# Mutating a nanobody at the surface of a Polyangium esterase

The starting design was a nanobody of 117 residues, modelled against an esterase family protein from Polyangium. All structures and binding effects described here were computed, and none was measured. Residues are numbered sequentially along each chain, not by an antibody scheme.

Target sequence: MNTEQVVVEGKDYTRTVWFIAGPQATEHPLCVFLDGEYYLERVGALPILQELIASQRIPQMSFAFVPSNGPQSRHEDFVCNDRFARFISEDLVRWARNRASTIRGERNLVCGLSLSGLASAHMTLTHPHVFSSALSQSGSFWWERKRFASLARAFPKISSRHWLSVGDQELEDNATHPPTGMRQEFTQVAGVQSAVDALKASGAKVRHHVFHGAHAFEPWRAELADALQWLCSA

Starting nanobody: QVQLVESGGGLVQPGGSLRLSCAASRSISDFYSVGWYRQAPGKERESVASHLSSGIINYADSVKGRFTISRDNAKNTVYLQMNSLKPEDTAVYYCTTRSLFDLEESWGQGTQVTVSS

Modelled complex:
Amino acid sequence: MNTEQVVVEGKDYTRTVWFIAGPQATEHPLCVFLDGEYYLERVGALPILQELIASQRIPQMSFAFVPSNGPQSRHEDFVCNDRFARFISEDLVRWARNRASTIRGERNLVCGLSLSGLASAHMTLTHPHVFSSALSQSGSFWWERKRFASLARAFPKISSRHWLSVGDQELEDNATHPPTGMRQEFTQVAGVQSAVDALKASGAKVRHHVFHGAHAFEPWRAELADALQWLCSA
Amino acid sequence: QVQLVESGGGLVQPGGSLRLSCAASRSISDFYSVGWYRQAPGKERESVASHLSSGIINYADSVKGRFTISRDNAKNTVYLQMNSLKPEDTAVYYCTTRSLFDLEESWGQGTQVTVSS
């Protein structure tokens, strides 16, 4: 896969993105990876994506890997932040479609892990006309005492498709996270369960995958192929 | 930022034992996980063992029953006891720490372990 680095300028954000264009002649989805530096370097997403496409387990598509811009920005951008959701769902998608006109404007995928897993699920609520599928690997659904679950339940109907995973060893609670001092009152396990329940209650298609392991890149890498195949099978 | 210094590597015959040590420049109790990775020539780095702040310990399948991770919080030191060593255990071994939330990792310089007759 040929990866290029490009500057994407939006209203509230500028990010240097790693972009991989899909087929020029065929309409195809865009799959956005938040925490793109971690997906590329620690999850090792590129070989997995190449194999999935070569084996036809997922369709050919374009990929955008969006970096987190550091810990302070992660605490601001990934916690149900409407301005960041607009940057990804509107500014980035517009840029991508101008770059490759065969990228479709709807039924696209957004993927994240930890805090960016929360952000990915949030974008399907704010921009359901752009993103219909989200991957949330060990998503931080404990944030603000499970506020995401409350937000999701407030929607009368959710038609998006979600892979929500968590490790059975993710049992830390009552933690304070630098640099902002963000509080975690519930475990990752409990937070993810609340998101699963809320999304299902509002009609979303949900795969709740509990893997054996911790909050770590290795299990996230191990499940990525199956998660993407399932998300694309709709 | 934490500095990590590994020691205890070397040359050993198959079936032998080594104990690796990793001295940290600050408290290892501050991290979500401490652990060991290894990288053999021409291969990707792989997790060997991890010790979570919760007390949970994980091992790679290839080393279960042969390797034991432990920690001494008072000395800010992480250990890897390696028994019944095999030629496929030959690698550079790295001590690592990781924060839970920001996912930032620190790595030592590595220590070479060579298992050969």

The nanobody's CDR3 laid L100, F101 and L103 against a largely aromatic part of the target that included Y38, W142, H177, H215, F217 and W220. Its Y32, in CDR1, also met target H215, while CDR2 lay along target Q169 and A214. Framework residue Y37 hydrogen-bonded to the target's R42 and E218.

Each step changed one nanobody residue in the template, meaning the best design so far, and was judged against that template.

## CDR2 beside target A214

The first mutation, L52M, replaced a leucine that rested against target A214. The variant was predicted to bind much more loosely, and it could not be placed on the target with confidence. Methionine is also hydrophobic, but it is longer and more flexible, so it may have fitted less snugly against the small alanine.

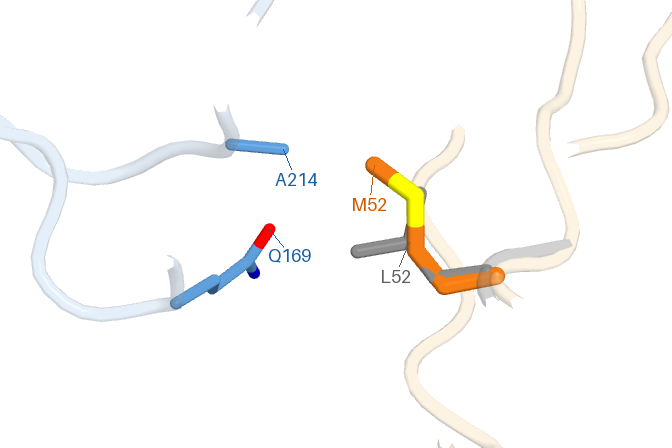
L52M overlaid on the template's pose near target Q169 and A214, with the old side chain gray, the new one orange and target residues blue. These views use one predicted model apiece and draw its polar contacts as dashes; some don't hold up in repeat predictions, and the text doesn't count them.

## CDR3 near target Y38 and R42

E104Y changed a glutamate that only grazed target Y38 and P71. Predicted binding deteriorated sharply, and no reliable pose emerged. Such faint contacts did not explain the loss, though a bulky ring may have disturbed the shape of the loop.

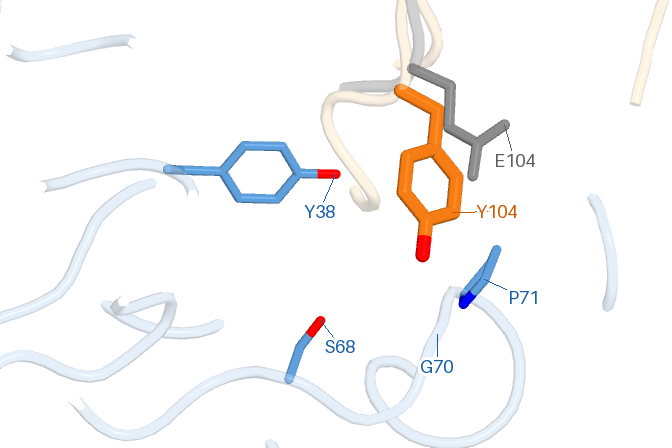
E104Y with target Y38, S68, G70 and P71.

L103S replaced a leucine nestled against target Y38, F217 and W220. With this mutation, the nanobody was expected to bind far less avidly, and its position became uncertain. A small, polar serine probably left those aromatic rings without a hydrophobic partner.

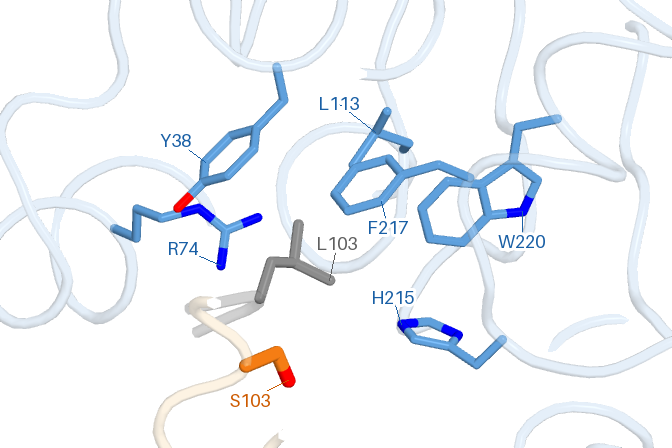
L103S overlaid on the template's pose, with target Y38, R74, H215, F217 and W220.

E105Q altered a glutamate that lay against target R42 and formed a salt bridge with it. In the model this seemed to hurt binding badly, leaving no dependable pose. Glutamine has nearly the shape of glutamate but no charge, which suggested that the charge was what mattered.

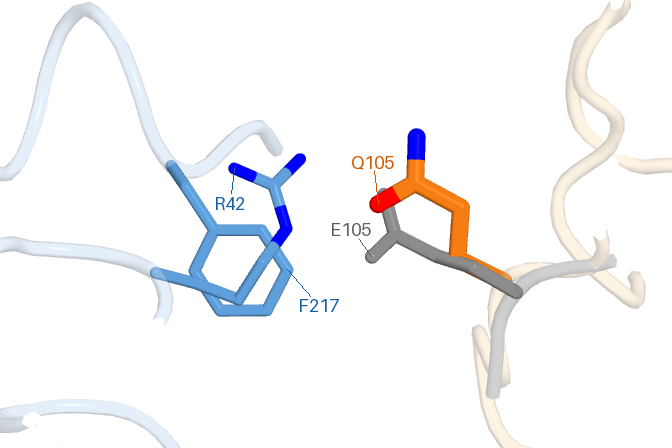
E105Q overlaid on the template's pose, with target R42 and F217.

## The loops around target E172 and H215

S54K changed a CDR2 serine that just brushed target E172. All told, the variant was predicted to bind more strongly, and it became the template. The lysine lay along target E172 and formed a salt bridge with D173, while the nanobody's L100 also gained contact with E172. A long, positive side chain probably suited this acidic loop because it could reach a carboxylate that serine could not.

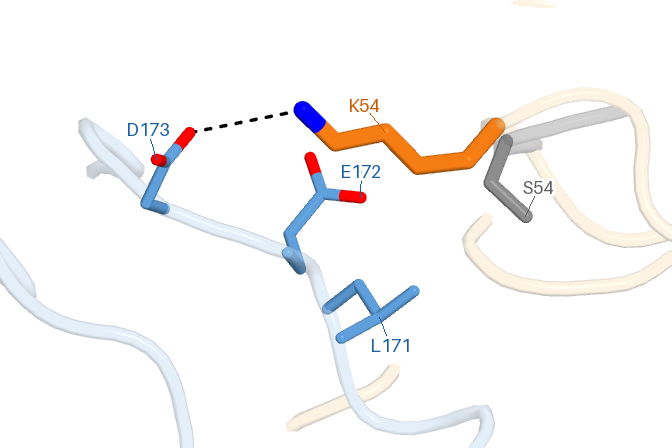
S54K with target L171, E172 and D173.

L100D replaced a CDR3 leucine that touched target E172, H177 and H215 and hydrogen-bonded to H215 through its backbone. The mutation made the nanobody a far looser partner in the prediction, with no well-defined placement. Aspartate likely gave up hydrophobic packing while bringing a negative charge close to target E172.

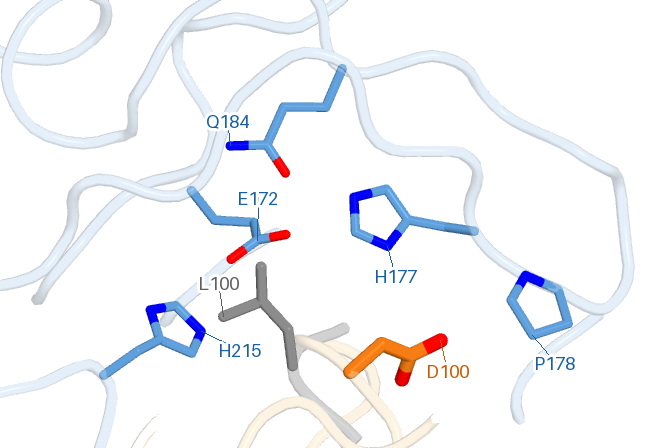
L100D overlaid on the template's pose, with target E172, H177, P178 and H215.

Y32V changed the CDR1 tyrosine that leaned on target H215 and hydrogen-bonded to its backbone. Modelled binding was much looser. Valine kept no stable contact with the target. Although the nanobody's F31 and L52 found new contacts, its Y37 lost the hydrogen bond to target R42, K54 stopped packing against E172, and L100 left H177. Valine was probably too short to stand in for the ring and its hydroxyl.

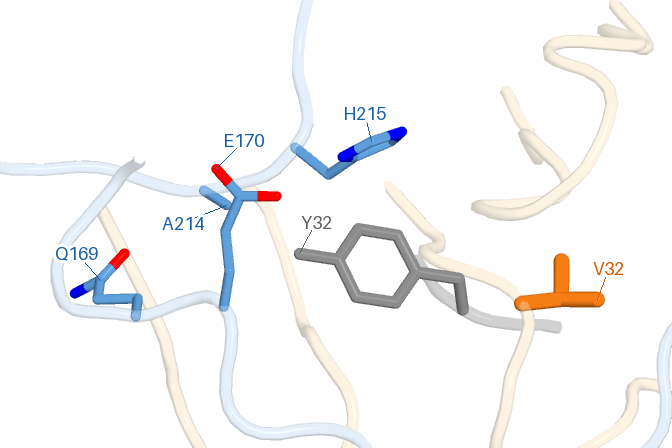
Y32V with target Q169, E170, A214 and H215.

Y32S tried serine in place of the same tyrosine beside target H215. Predicted binding fell far below the template's. Serine likewise held no lasting contact, and the nanobody again lost the Y37 bond to target R42 and the K54 packing on E172, although its L103 gained contact with target R74. A hydroxyl apparently was of little use without a ring to carry it to the target.

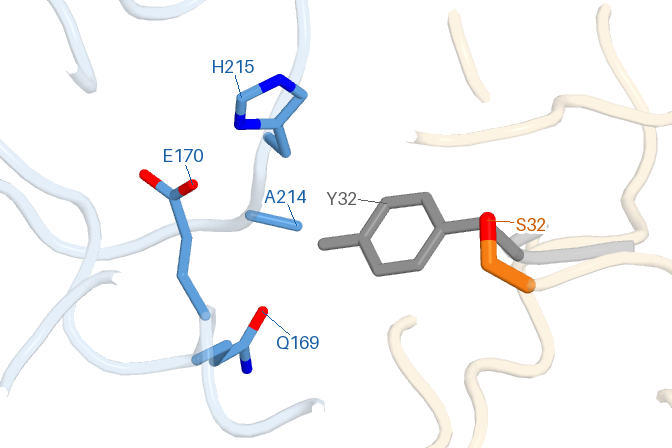
Y32S with target Q169, E170, A214 and H215.

## CDR3 among the target's aromatic residues

L103R put arginine in place of the leucine against target Y38, F217 and W220. The nanobody was now expected to bind far less avidly, and no trustworthy pose was found. Arginine can stack on aromatic rings, but here its length and charge were probably hard to accommodate, particularly near target R74.

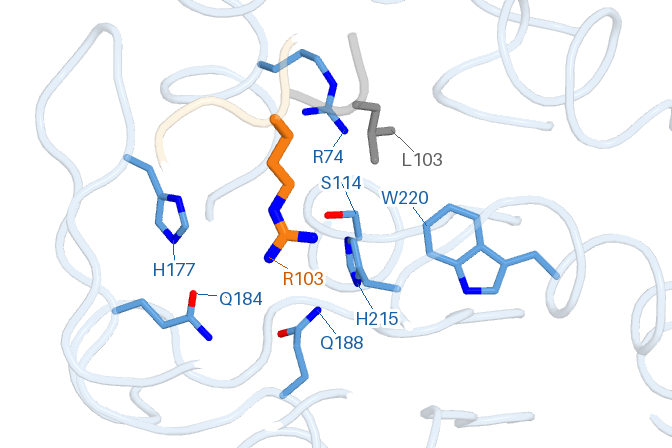
L103R overlaid on the template's pose, with target R74, S114, H215 and W220.

L103I exchanged that leucine, with the same aromatic neighbours, for its isomer. The computation suggested severe harm to binding. Isoleucine kept target Y38 and F217 and reached D35, R74 and L113, but it lost W220. Its branch sits closer to the backbone than leucine's, so the site appeared to select for shape as well as hydrophobicity.

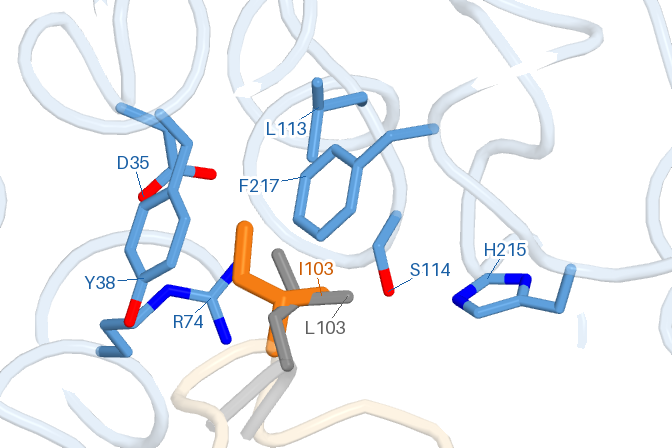
L103I with target D35, Y38, R74, L113 and F217.

L103S was then tried on the template carrying K54, again taking the leucine away from target Y38, F217 and W220. This variant was predicted to bind far more weakly, and its placement was once more unresolved. The salt bridge gained in CDR2 seemingly could not make up for the missing hydrophobic side chain.

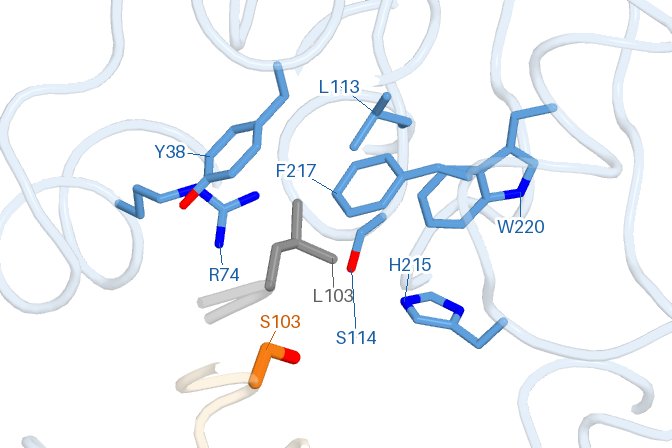
L103S overlaid on the K54 template's pose, with target Y38, L113, F217 and W220.

F101L replaced a phenylalanine that sat against target L115, W142, H177 and M182, with a backbone hydrogen bond to R74. The mutation gave the target a tighter predicted partner, and it joined S54K in the template. Leucine let go of target M182 but kept the other contacts, touched H75 and added a backbone hydrogen bond to S114. Next door, the nanobody's D102 gained a salt bridge with target R74 and a hydrogen bond to H75.

The smaller side chain may have let the loop settle more closely. That apparently outweighed a cost at the nanobody's R98, which lost its bond to the backbone of target H215 and came near the similarly charged R42.

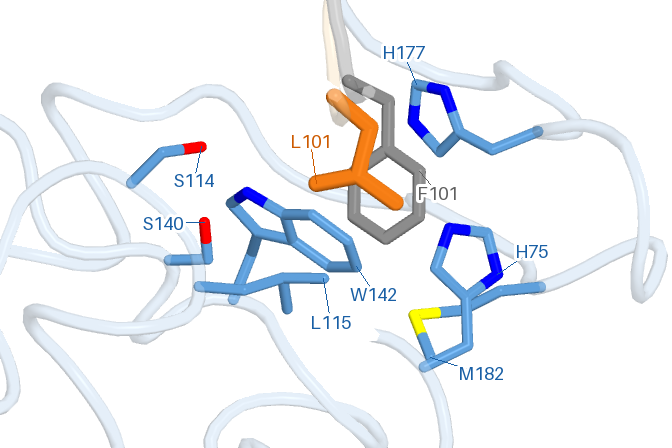
F101L with target H75, S114, L115, W142, H177 and M182.

## CDR1 and CDR3 on either side of target H215

Y32M changed the tyrosine that now touched target E172 as well as H215, still bonding to the latter's backbone. The variant was predicted to bind more loosely than the template. Methionine made no persistent contact, and while the nanobody's F31 reached target A175, its Y37 lost its hold on R42 and E218. Together with valine and serine, this suggested that tyrosine's rigid reach and hydrogen bond helped position the whole nanobody.

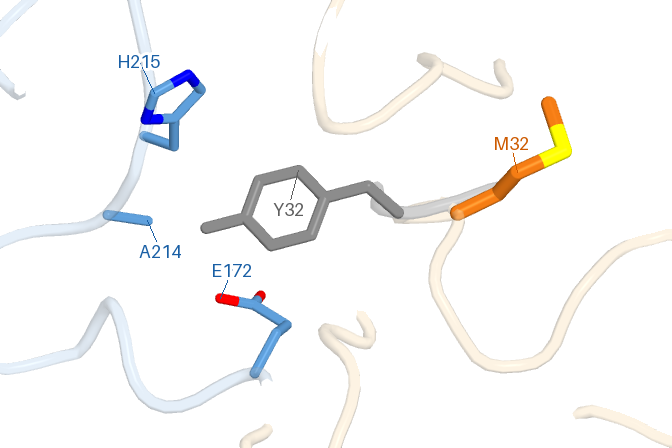
Y32M with target E172, A214 and H215.

L103F replaced the leucine that now lay against target Y38, H215, F217 and W220 and made a backbone hydrogen bond to Y38. Computed binding declined. The ring kept those neighbours and added target L113, and the nanobody's R98 regained its bond to H215. However, the backbone bond to target Y38 disappeared, as did the nanobody's Y37 contacts with R42 and E218. The larger side chain may have fitted only by shifting the rest of the interface.

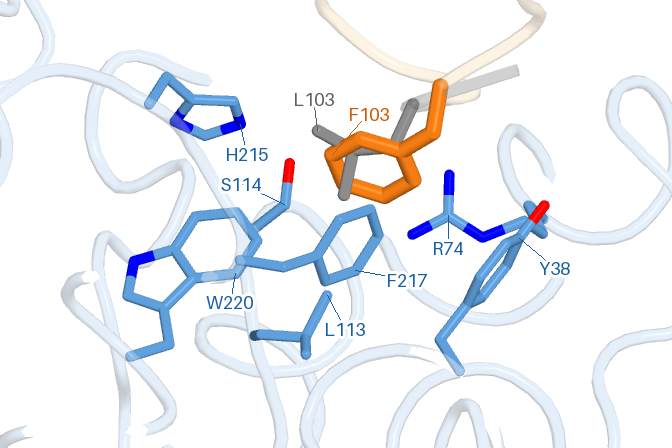
L103F with target Y38, L113, H215, F217 and W220.

## CDR2 along target Q169

N58H changed an asparagine that hydrogen-bonded to target Q169. With histidine there, the nanobody was expected to bind less avidly. The hydrogen bond survived, but the nanobody lost its Y37 packing on target E218, its L52 packing on A214 and a salt bridge from framework E44 to R221. Making room for the ring may have nudged the nanobody away from those residues.

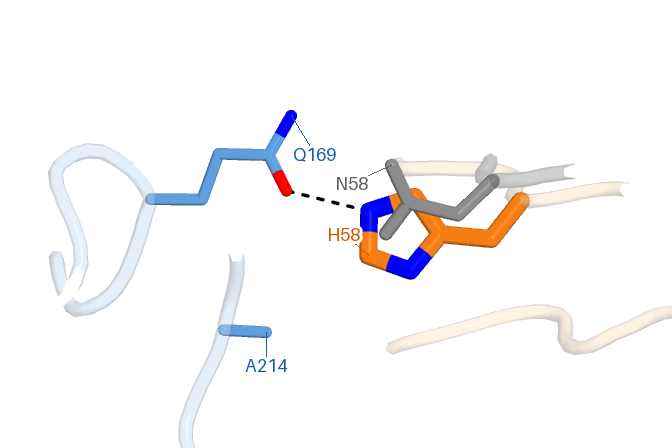
N58H with target Q169 and A214.

I56R replaced an isoleucine that rested on target Q169. In the model it appeared to hurt binding greatly. Arginine still touched Q169 but formed no salt bridge, while the nanobody lost its Y37 bond to target R42, its Y37 packing on E218 and the E44 pairing with R221. The local contacts did not explain these distant losses, but a positive charge clearly was not favored everywhere in CDR2.

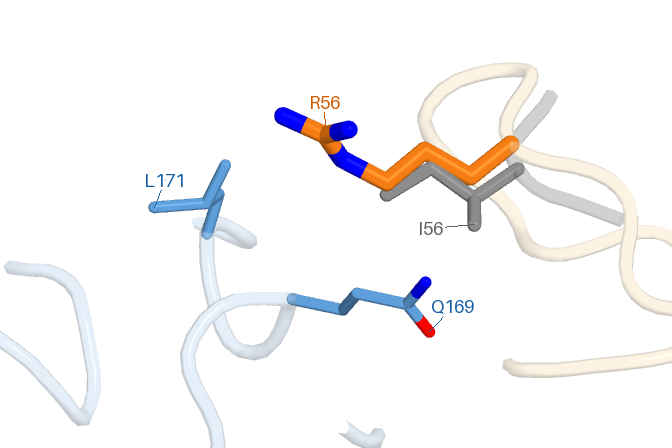
I56R with target Q169 and L171.

## The resulting design

The best design carried S54K+F101L. It was predicted to bind far better than the starting nanobody, and its interface was modelled with confidence.

Final nanobody: QVQLVESGGGLVQPGGSLRLSCAASRSISDFYSVGWYRQAPGKERESVASHLSKGIINYADSVKGRFTISRDNAKNTVYLQMNSLKPEDTAVYYCTTRSLLDLEESWGQGTQVTVSS

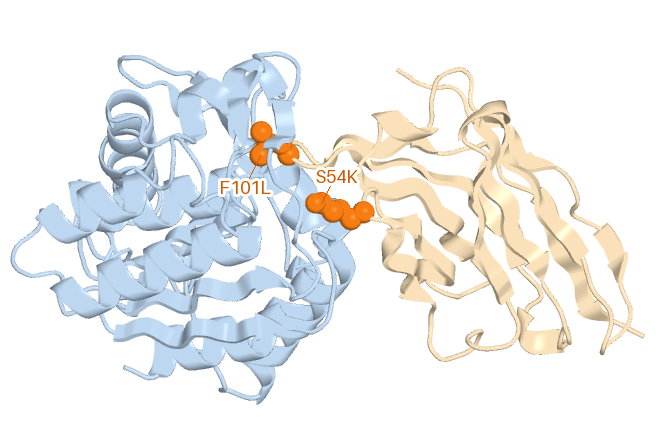
The whole final complex, with the target pale blue, the nanobody pale orange and the side chains of K54 and L101 as orange spheres.

## What this target wants from a binder

The predictions favored a core of leucines at nanobody positions 100, 101 and 103. Position 103, against target Y38, F217 and W220, preferred leucine to every replacement tried, even isoleucine. At 101, beside target L115 and W142, leucine did better than phenylalanine.

Around that core, they favored tyrosine at 32 to reach target H215, and opposite charges at the edges: lysine at 54 for target D173 and glutamate at 105 for R42. CDR2 did best keeping L52, I56 and N58 along target A214 and Q169. The nanobody's Y37, E44 and D102 also made polar contacts in the best design, though none was mutated to test its worth.

The predictions argued against polar or charged replacements for the core leucines, against neutralizing E105, and against tyrosine at the lightly engaged position 104. They also warned against judging a mutation only by its own contacts, since several losing variants kept their local partners while the nanobody's Y37 lost part or all of its grip on target R42 and E218.